Antibody variants against a dioxygenase ferredoxin subunit

The ferredoxin subunit of 3-phenylpropionate/cinnamic acid dioxygenase from Betaproteobacteria poses a mixed chemical problem. At the site considered here, strands bearing aromatic and aliphatic side chains lie among loops rich in acidic and basic residues. A binder has to cover nonpolar surface while accommodating charged groups that water already solvates well.

Target sequence: MALHKVCKVGDVPEGGCFRAEVDGMPALAVFHVDQGYFVMNDTCSHGEASLSEGEIEDGQVECPWHNARFCIKTGEALTFPAVEPQKVYRIKLVDDDIMVEE

Starting antibody Fv: VH: QVQLQESGPGLVKPSETLSLTCTVSGFSSNDDWDHWVRQAPGKGLEWLGVIYNDIMDFYNTPFTSRLTISVDTSKNQFSLKLSSVTAADTAVYYCARNNPIEGEHWGQGTLVTVSS VL: EIVLTQSPDFQSVTPKEKVTITCRASQSVRNKLHWYQQKPDQSPKLLIKHVSTLESGIPSRFSGSGSGTDFTLTINSLEAEDAATYYCQQSRVARNTFGQGTKLEIK

Predicted complex (target, then binder):
Amino acid sequence: MALHKVCKVGDVPEGGCFRAEVDGMPALAVFHVDQGYFVMNDTCSHGEASLSEGEIEDGQVECPWHNARFCIKTGEALTFPAVEPQKVYRIKLVDDDIMVEE
Amino acid sequence: QVQLQESGPGLVKPSETLSLTCTVSGFSSNDDWDHWVRQAPGKGLEWLGVIYNDIMDFYNTPFTSRLTISVDTSKNQFSLKLSSVTAADTAVYYCARNNPIEGEHWGQGTLVTVSS
Amino acid sequence: EIVLTQSPDFQSVTPKEKVTITCRASQSVRNKLHWYQQKPDQSPKLLIKHVSTLESGIPSRFSGSGSGTDFTLTINSLEAEDAATYYCQQSRVARNTFGQGTKLEIK
């Protein structure tokens, strides 16, 4: 079990997303929705688009290039053209640090 | 209809690990926020942490090195482990669940005493 | 960390009186402020969520108001069974916090 520091809670806009770069990992999209933080791969599983640039609504993020929607909390692909879920990470918050397990 | 019940040893020796389980009965959703809260004798409520499914867990600052919360969705249970306890950890421990459909429910609480 | 400071810490009250309890947050919690009632030897019970929304089964004599950093719980005509300790709680951020509590006793 390896913990990687991704960013601080203050880096993530409430109701928004922050794109994080972590050595040895793909780029990550960090969301602050409801009372929690959720992390998935930033590159859309459908294509090369950045999910951190996508629109957030009703707990979903929309890929900006192809309008595929994913559940922020689970990574589930919700609308075409997405059929493959986004990789989501188990999150641990340590003080103000958002950590992921790989 | 939804009921929560804490279970575990009521007496724990100093330096050992306090371990509690909350069993939830009744219908639940996949959108559950599971909390642990404690109350030392004569004191106010202290939030310990939360787990959202097996995706996200977060702990109050004093407990980040000693506290683990886990969930077993197949048994509709979530658990607390607090390591290296001292007399200061003597308290009534409550479990609570919140979700958008069923609302918020609390267990009755269980007293855990840390004593030699 | 968001600190919630309640006032008063303790109040001795007479039935039928109007009782007001305040909660001040160290920074804005928007509308994510909730009120709990705890009677002796019982678990906390949610009274009001999101500032002013009464939980199912809570008597209409309870009400809440405020926004941002300043919030109030009001008991419009106190009944004997309302003797309890009352807590505010914020859930705007993942690290929830409770106020220190306000104990109401019947005179």

Each chain is numbered sequentially as shown, without an antibody numbering scheme. All structures and changes in binding are computed predictions, untested by measurement. Each candidate is made from the running best and compared with it.

The first candidate carries heavy-chain W33Q in CDR-H1, and predicted binding is reduced. The tryptophan lies against target Gln35, Gly36 and Phe38. The glutamine variant cannot be placed reliably, but a small polar side chain is probably a poor substitute for a broad ring over this patch.

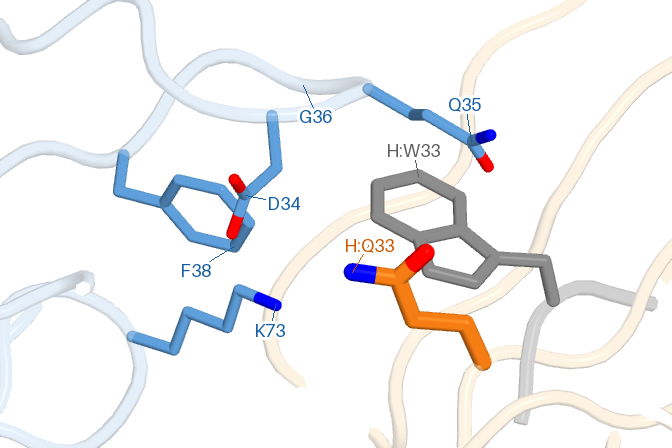
Heavy-chain W33Q is shown with the old side chain gray, the new one orange, and target Asp34, Gln35, Gly36, Phe38 and Lys73 blue. Dashes in these pictures mark polar contacts in a single prediction; some don't hold up in repeat predictions, and the text doesn't count them.

Heavy-chain Y52G in CDR-H2 is paired with light-chain R30T in CDR-L1, and together they reduce predicted binding. The tyrosine rests on target Phe38 and Lys73, while the arginine forms a salt bridge with target Glu14. Both mutations remove contacting groups, but the resulting arrangement is uncertain and neither can be blamed alone.

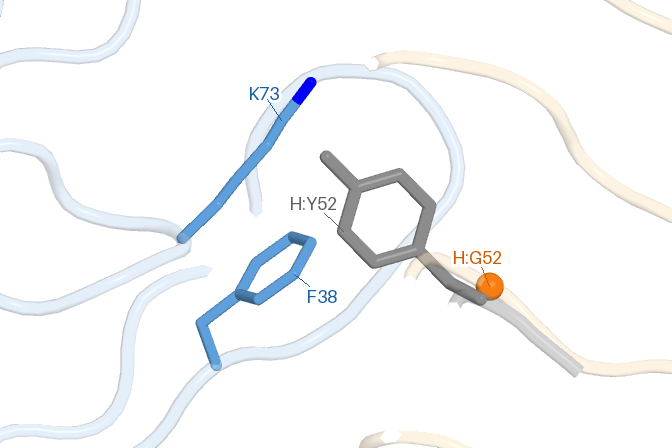
Heavy-chain Y52G is shown beside target Phe38 and Lys73.

With heavy-chain Y52I alone, predicted binding is reduced. No dependable model of this complex emerges. Isoleucine is hydrophobic but short and branched, which suggests that target Phe38 and Lys73 are better served by the reach and flat face of tyrosine.

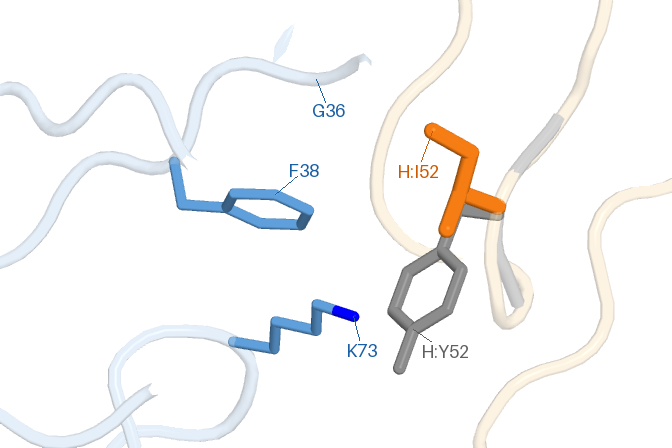
Heavy-chain Y52I is laid onto the earlier design's pose near target Gly36, Phe38 and Lys73.

Heavy-chain M56L, in CDR-H2, reduces predicted binding. Methionine fits against target Gly36 and Ile91, both in strands. Its flexible, unbranched chain may settle there more easily than leucine, although the variant's own contacts are too uncertain to check this.

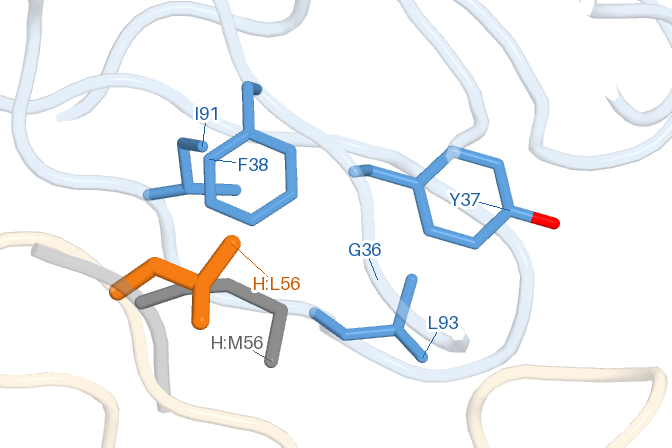
Heavy-chain M56L is shown among target Gly36, Tyr37, Phe38, Ile91 and Leu93.

When heavy-chain I55M and D57K are combined in CDR-H2, predicted binding is reduced. Both original residues hydrogen bond backbone to backbone with target Ile91, and the aspartate also pairs with target Arg90. Lysine could repel that arginine, but the new geometry is unresolved and the methionine may contribute. The starting design remains the running best.

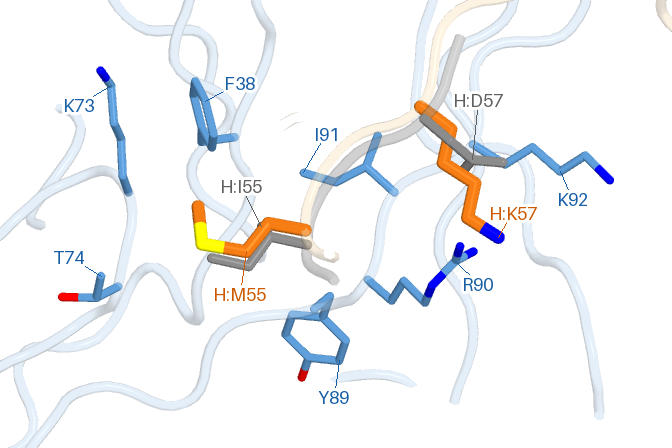
Heavy-chain I55M and D57K are overlaid on the earlier design's pose, with target residues including Phe38, Arg90, Ile91 and Lys92.

The next candidate carries heavy-chain D57E, and predicted binding is improved. Glutamate keeps the salt bridge to target Arg90 and the backbone pairing with Ile91, and it adds a backbone hydrogen bond with target Leu93 and packing against Lys92. The extra methylene plausibly lets the acid reach its partner while the backbone lies more fully along the target strand. Proximity to the like charge of target Glu101 is evidently tolerated. This candidate becomes the running best.

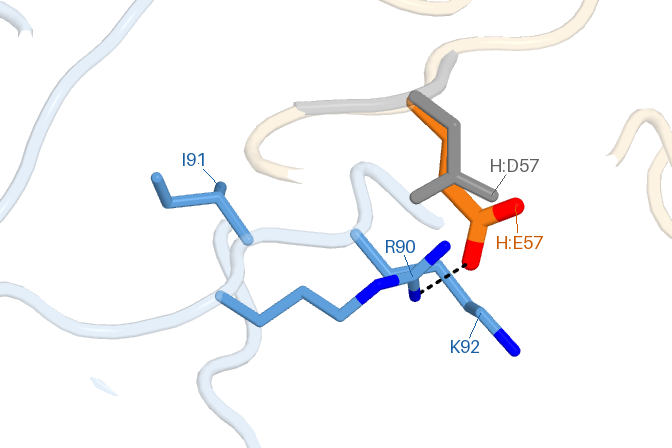
Heavy-chain D57E is shown alongside target Arg90, Ile91 and Lys92.

Light-chain R30S leaves predicted binding essentially unchanged. Serine gives up the arginine's packing and salt bridge with target Glu14 and finds no lasting partner, while heavy-chain Met56 loses contact with target Leu93. The ion pair may gain little over leaving both charges in water. The mutation is not kept.

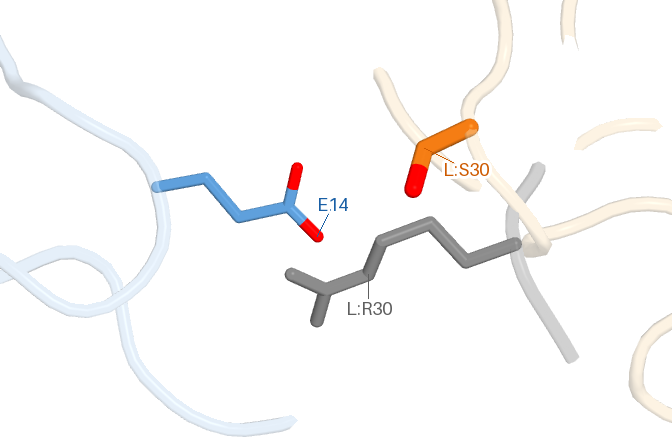
Light-chain R30S is shown with target Glu14.

For heavy-chain Y59I in CDR-H2, predicted binding is about the same. Either side chain only grazes target Leu93, so there is probably little to gain or lose. Heavy-chain Ile55 picks up contact with target Phe38 without evident benefit, and the tyrosine stays.

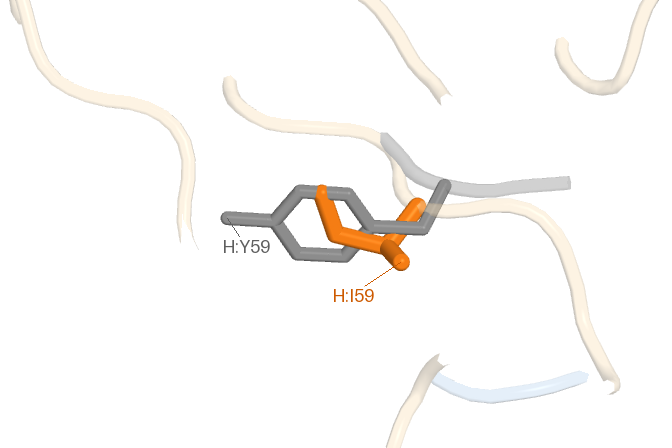
Heavy-chain Y59I is shown with no target residue near enough to be drawn.

Heavy-chain F58K, also in CDR-H2, improves predicted binding. Phenylalanine simply leans on target Leu93, whereas lysine keeps that contact and donates a hydrogen bond to the backbone of target Gln35. Lysine seems suited to this boundary between strand and loop because it has a hydrocarbon stem and a polar tip. Elsewhere, heavy-chain Trp33 gains a hydrogen bond to target Asp34, and heavy-chain framework residue Thr64 meets target Val94. F58K joins D57E in the running best.

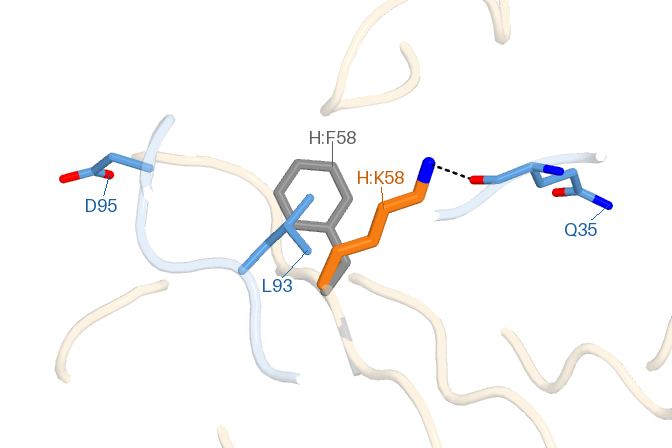
Heavy-chain F58K is shown near target Gln35, Leu93 and Asp95.

After heavy-chain D54Q in CDR-H2, predicted binding is effectively unchanged. The salt bridge to target Arg90 disappears, but the backbone hydrogen bond to that residue survives. Heavy-chain Glu57 also pairs with this arginine, which may make the aspartate's charge dispensable. The mutation is not carried forward.

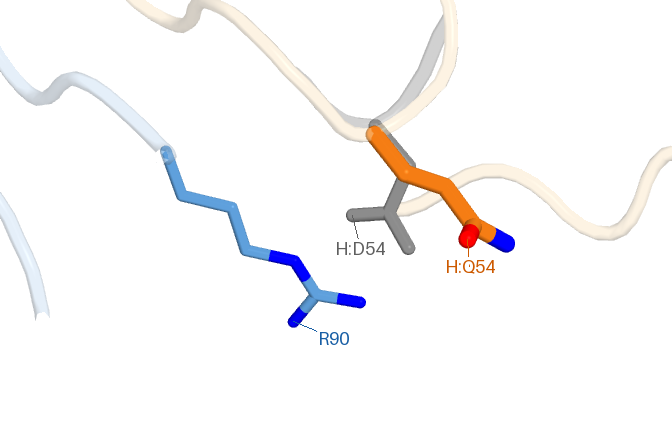
Heavy-chain D54Q is shown next to target Arg90.

With heavy-chain E57A, predicted binding is reduced. Alanine preserves the backbone bonds to target Ile91 and Leu93 but loses the Arg90 salt bridge and the contact with Lys92. The side chain therefore appears to matter beyond the backbone pairing. Of the residues tried here, only glutamate offers both negative charge and length, and it is retained.

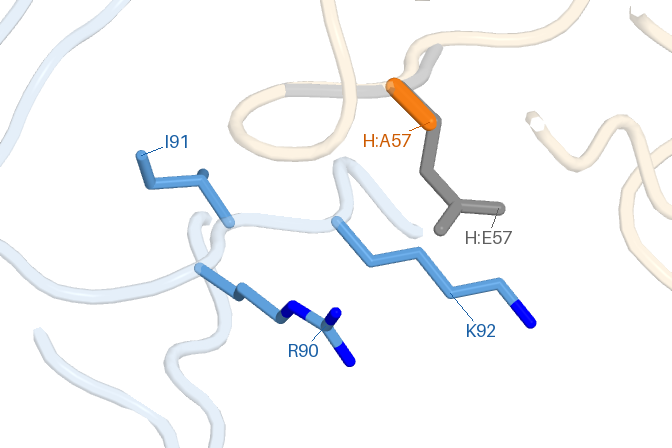
Heavy-chain E57A is shown alongside target Arg90, Ile91 and Lys92.

Heavy-chain W33Q, now made in the design carrying D57E and F58K, greatly reduces predicted binding. In this background the tryptophan covers target Asp34, Gln35, Gly36 and Phe38 and hydrogen bonds to Asp34. The variant again has no trustworthy placement. Glutamine can donate a hydrogen bond, but presumably cannot replace the indole's surface.

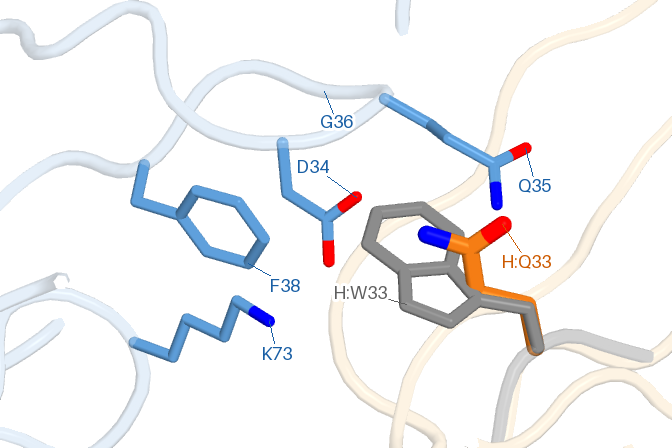
Heavy-chain W33Q is superimposed on the earlier design's pose beside target Asp34, Gln35, Gly36, Phe38 and Lys73.

In the candidate with heavy-chain I55W, predicted binding is sharply reduced. Tryptophan keeps the backbone pairing with target Ile91, but trades isoleucine's contact with Phe38 for packing on Thr74 and Arg90 and a hydrogen bond to the Lys73 backbone. Heavy-chain Asp54 and Glu57 both lose their salt bridges to target Arg90, and heavy-chain Thr64 leaves target Val94. The bulky ring seems to win its own contacts at the expense of more valuable ones around it.

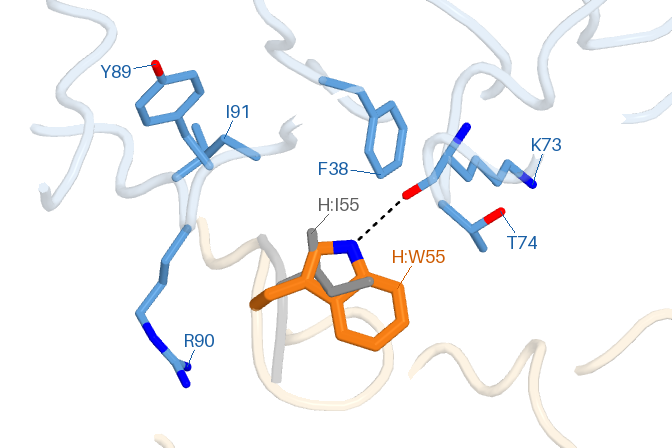
Heavy-chain I55W is shown among target Phe38, Lys73, Thr74, Tyr89, Arg90 and Ile91.

Heavy-chain Y52E brings a large reduction in predicted binding. Glutamate forms a salt bridge with target Lys73 but forfeits the tyrosine's packing on Phe38 and Lys73. Heavy-chain Trp33 loses its hold on target Asp34, heavy-chain Thr64 parts from target Val94, and heavy-chain Glu57 approaches the like charge of target Glu101. Taken with the glycine and isoleucine variants, this suggests that the position needs a ring more than a complementary charge.

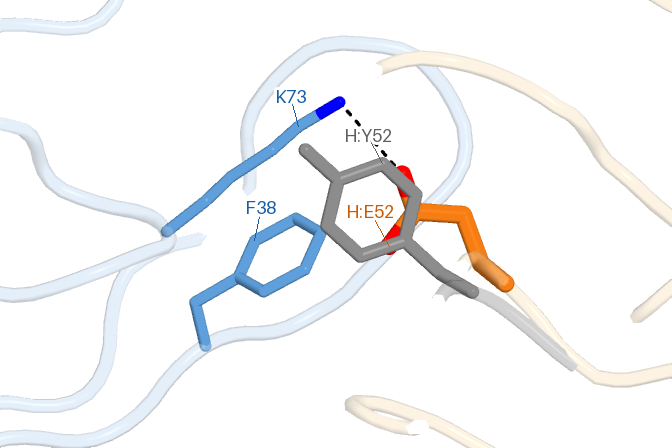
Heavy-chain Y52E is shown beside target Phe38 and Lys73.

Light-chain R92T and V93G are made together in CDR-L3, and predicted binding is greatly improved. The arginine's salt bridge with target Glu14 gives way to a hydrogen bond from the threonine backbone to target His32. Valine has no persistent contact, and glycine only brushes target Gln35 and Tyr37. Nearby, light-chain Ala94 now sits against target Val9 in a helix, and light-chain Asn96 hydrogen bonds to target Gln35. Smaller side chains and glycine's flexibility may let the loop settle closer, though the two effects cannot be separated. Both mutations enter the running best.

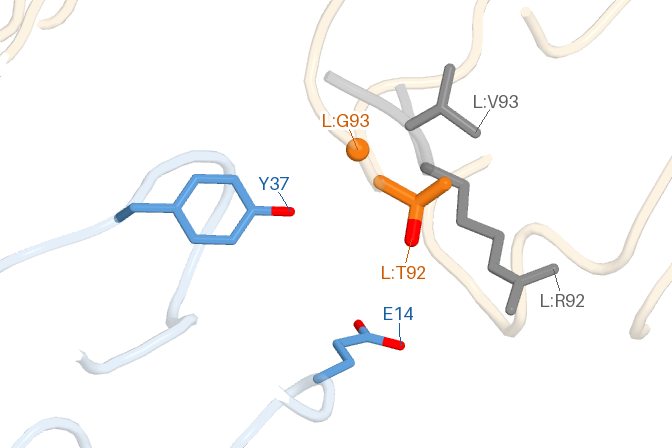
Light-chain R92T and V93G are shown with target Glu14 and Tyr37.

With heavy-chain Y59S, predicted binding is practically unchanged. The tyrosine now lies against target Lys92, a contact that serine does not maintain, and heavy-chain Thr64 loses a hydrogen bond to target Asp95. As with isoleucine, the result suggests a peripheral position. The running best keeps tyrosine.

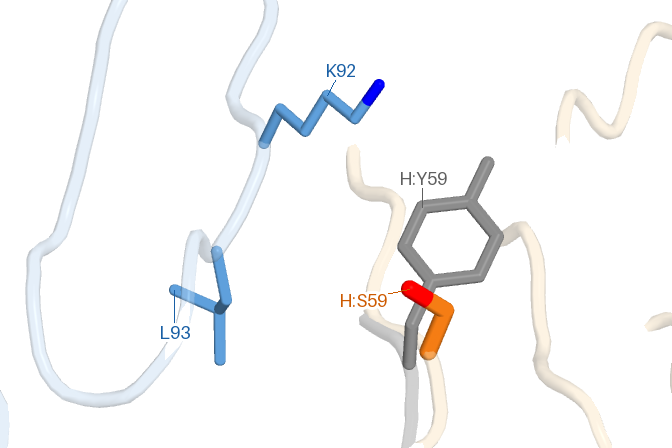
Heavy-chain Y59S is shown near target Lys92 and Leu93.

Light-chain S91D in CDR-L3 leaves predicted binding much as it is. Serine and aspartate both touch target Gln35, and the added charge gains no new target partner, which may explain the indifference. Serine is retained.

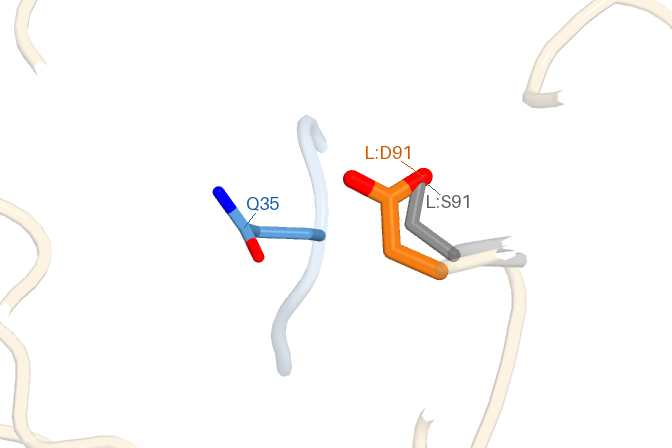
Light-chain S91D is shown next to target Gln35.

Combining heavy-chain M56L with light-chain R95L in CDR-L3 strongly reduces predicted binding. The heavy-chain leucine keeps methionine's contacts with target Gly36, Phe38 and Ile91 and adds Tyr37, while the light-chain leucine loses the arginine's salt bridge to target Asp96 without replacing it. Heavy-chain Trp33 comes away from target Gly36, heavy-chain Thr64 loses its bond to target Asp95, and heavy-chain Asp31 nears the like charge of target Asp34. Target Gln35 exchanges its hydrogen bond with light-chain Asn96 for one with heavy-chain Asn98. Disturbed packing and the lost ion pair may both contribute, but only M56L has been examined alone, in the starting design. Neither mutation is kept.

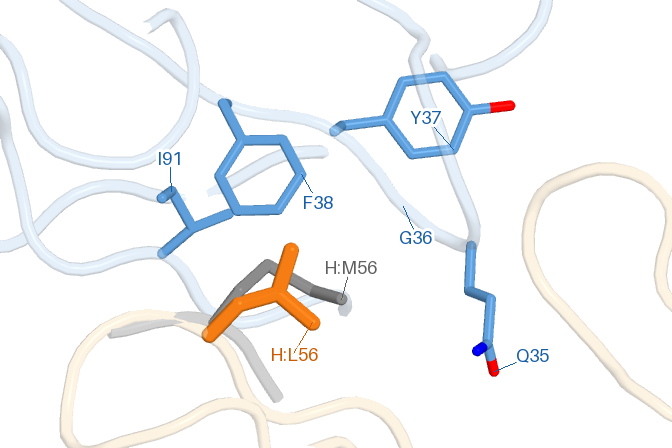
Heavy-chain M56L is shown among target Gln35, Gly36, Tyr37, Phe38 and Ile91.

The best design overall carries heavy-chain D57E and F58K with light-chain R92T and V93G. Its predicted binding is greatly improved over the start, and its interface is modelled with confidence.

Final sequence: VH: QVQLQESGPGLVKPSETLSLTCTVSGFSSNDDWDHWVRQAPGKGLEWLGVIYNDIMEKYNTPFTSRLTISVDTSKNQFSLKLSSVTAADTAVYYCARNNPIEGEHWGQGTLVTVSS VL: EIVLTQSPDFQSVTPKEKVTITCRASQSVRNKLHWYQQKPDQSPKLLIKHVSTLESGIPSRFSGSGSGTDFTLTINSLEAEDAATYYCQQSTGARNTFGQGTKLEIK

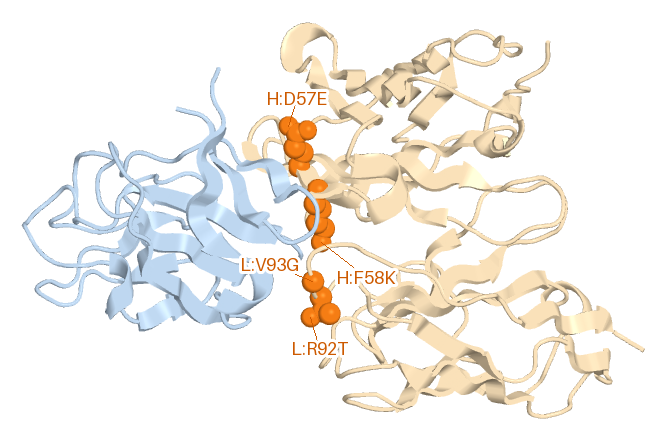
The whole final complex is shown with the target pale blue, the binder pale orange, and side chains that differ from the start as orange spheres.

For this target, the predictions favor a closely fitted core around target Gly36 and Phe38, with aromatic rings at heavy-chain Trp33 and Tyr52, a modest aliphatic side chain at heavy-chain Ile55 and an unbranched one at heavy-chain Met56. They favor CDR-H2 backbone pairing with target Ile91 and Leu93, supported by a long acid at heavy-chain position 57 for target Arg90 and Lys92, and by lysine at heavy-chain position 58 to span target Leu93 and the Gln35 backbone. In the light chain, they favor Thr92 and Gly93 together, with neighboring residues reaching target Val9 and Gln35. Light-chain Arg95 is prudent to keep opposite target Asp96, although its own contribution is unresolved.

Heavy-chain positions 54 and 59 and light-chain positions 30 and 91 tolerate the single mutations tried. The predictions argue against replacing the core aromatics, putting a bulky ring at heavy-chain position 55 or leucine at 56, and removing the acid at 57. They also caution against valuing a salt bridge for its own sake, since several can be lost at little predicted cost and a new one does not make up for lost aromatic packing.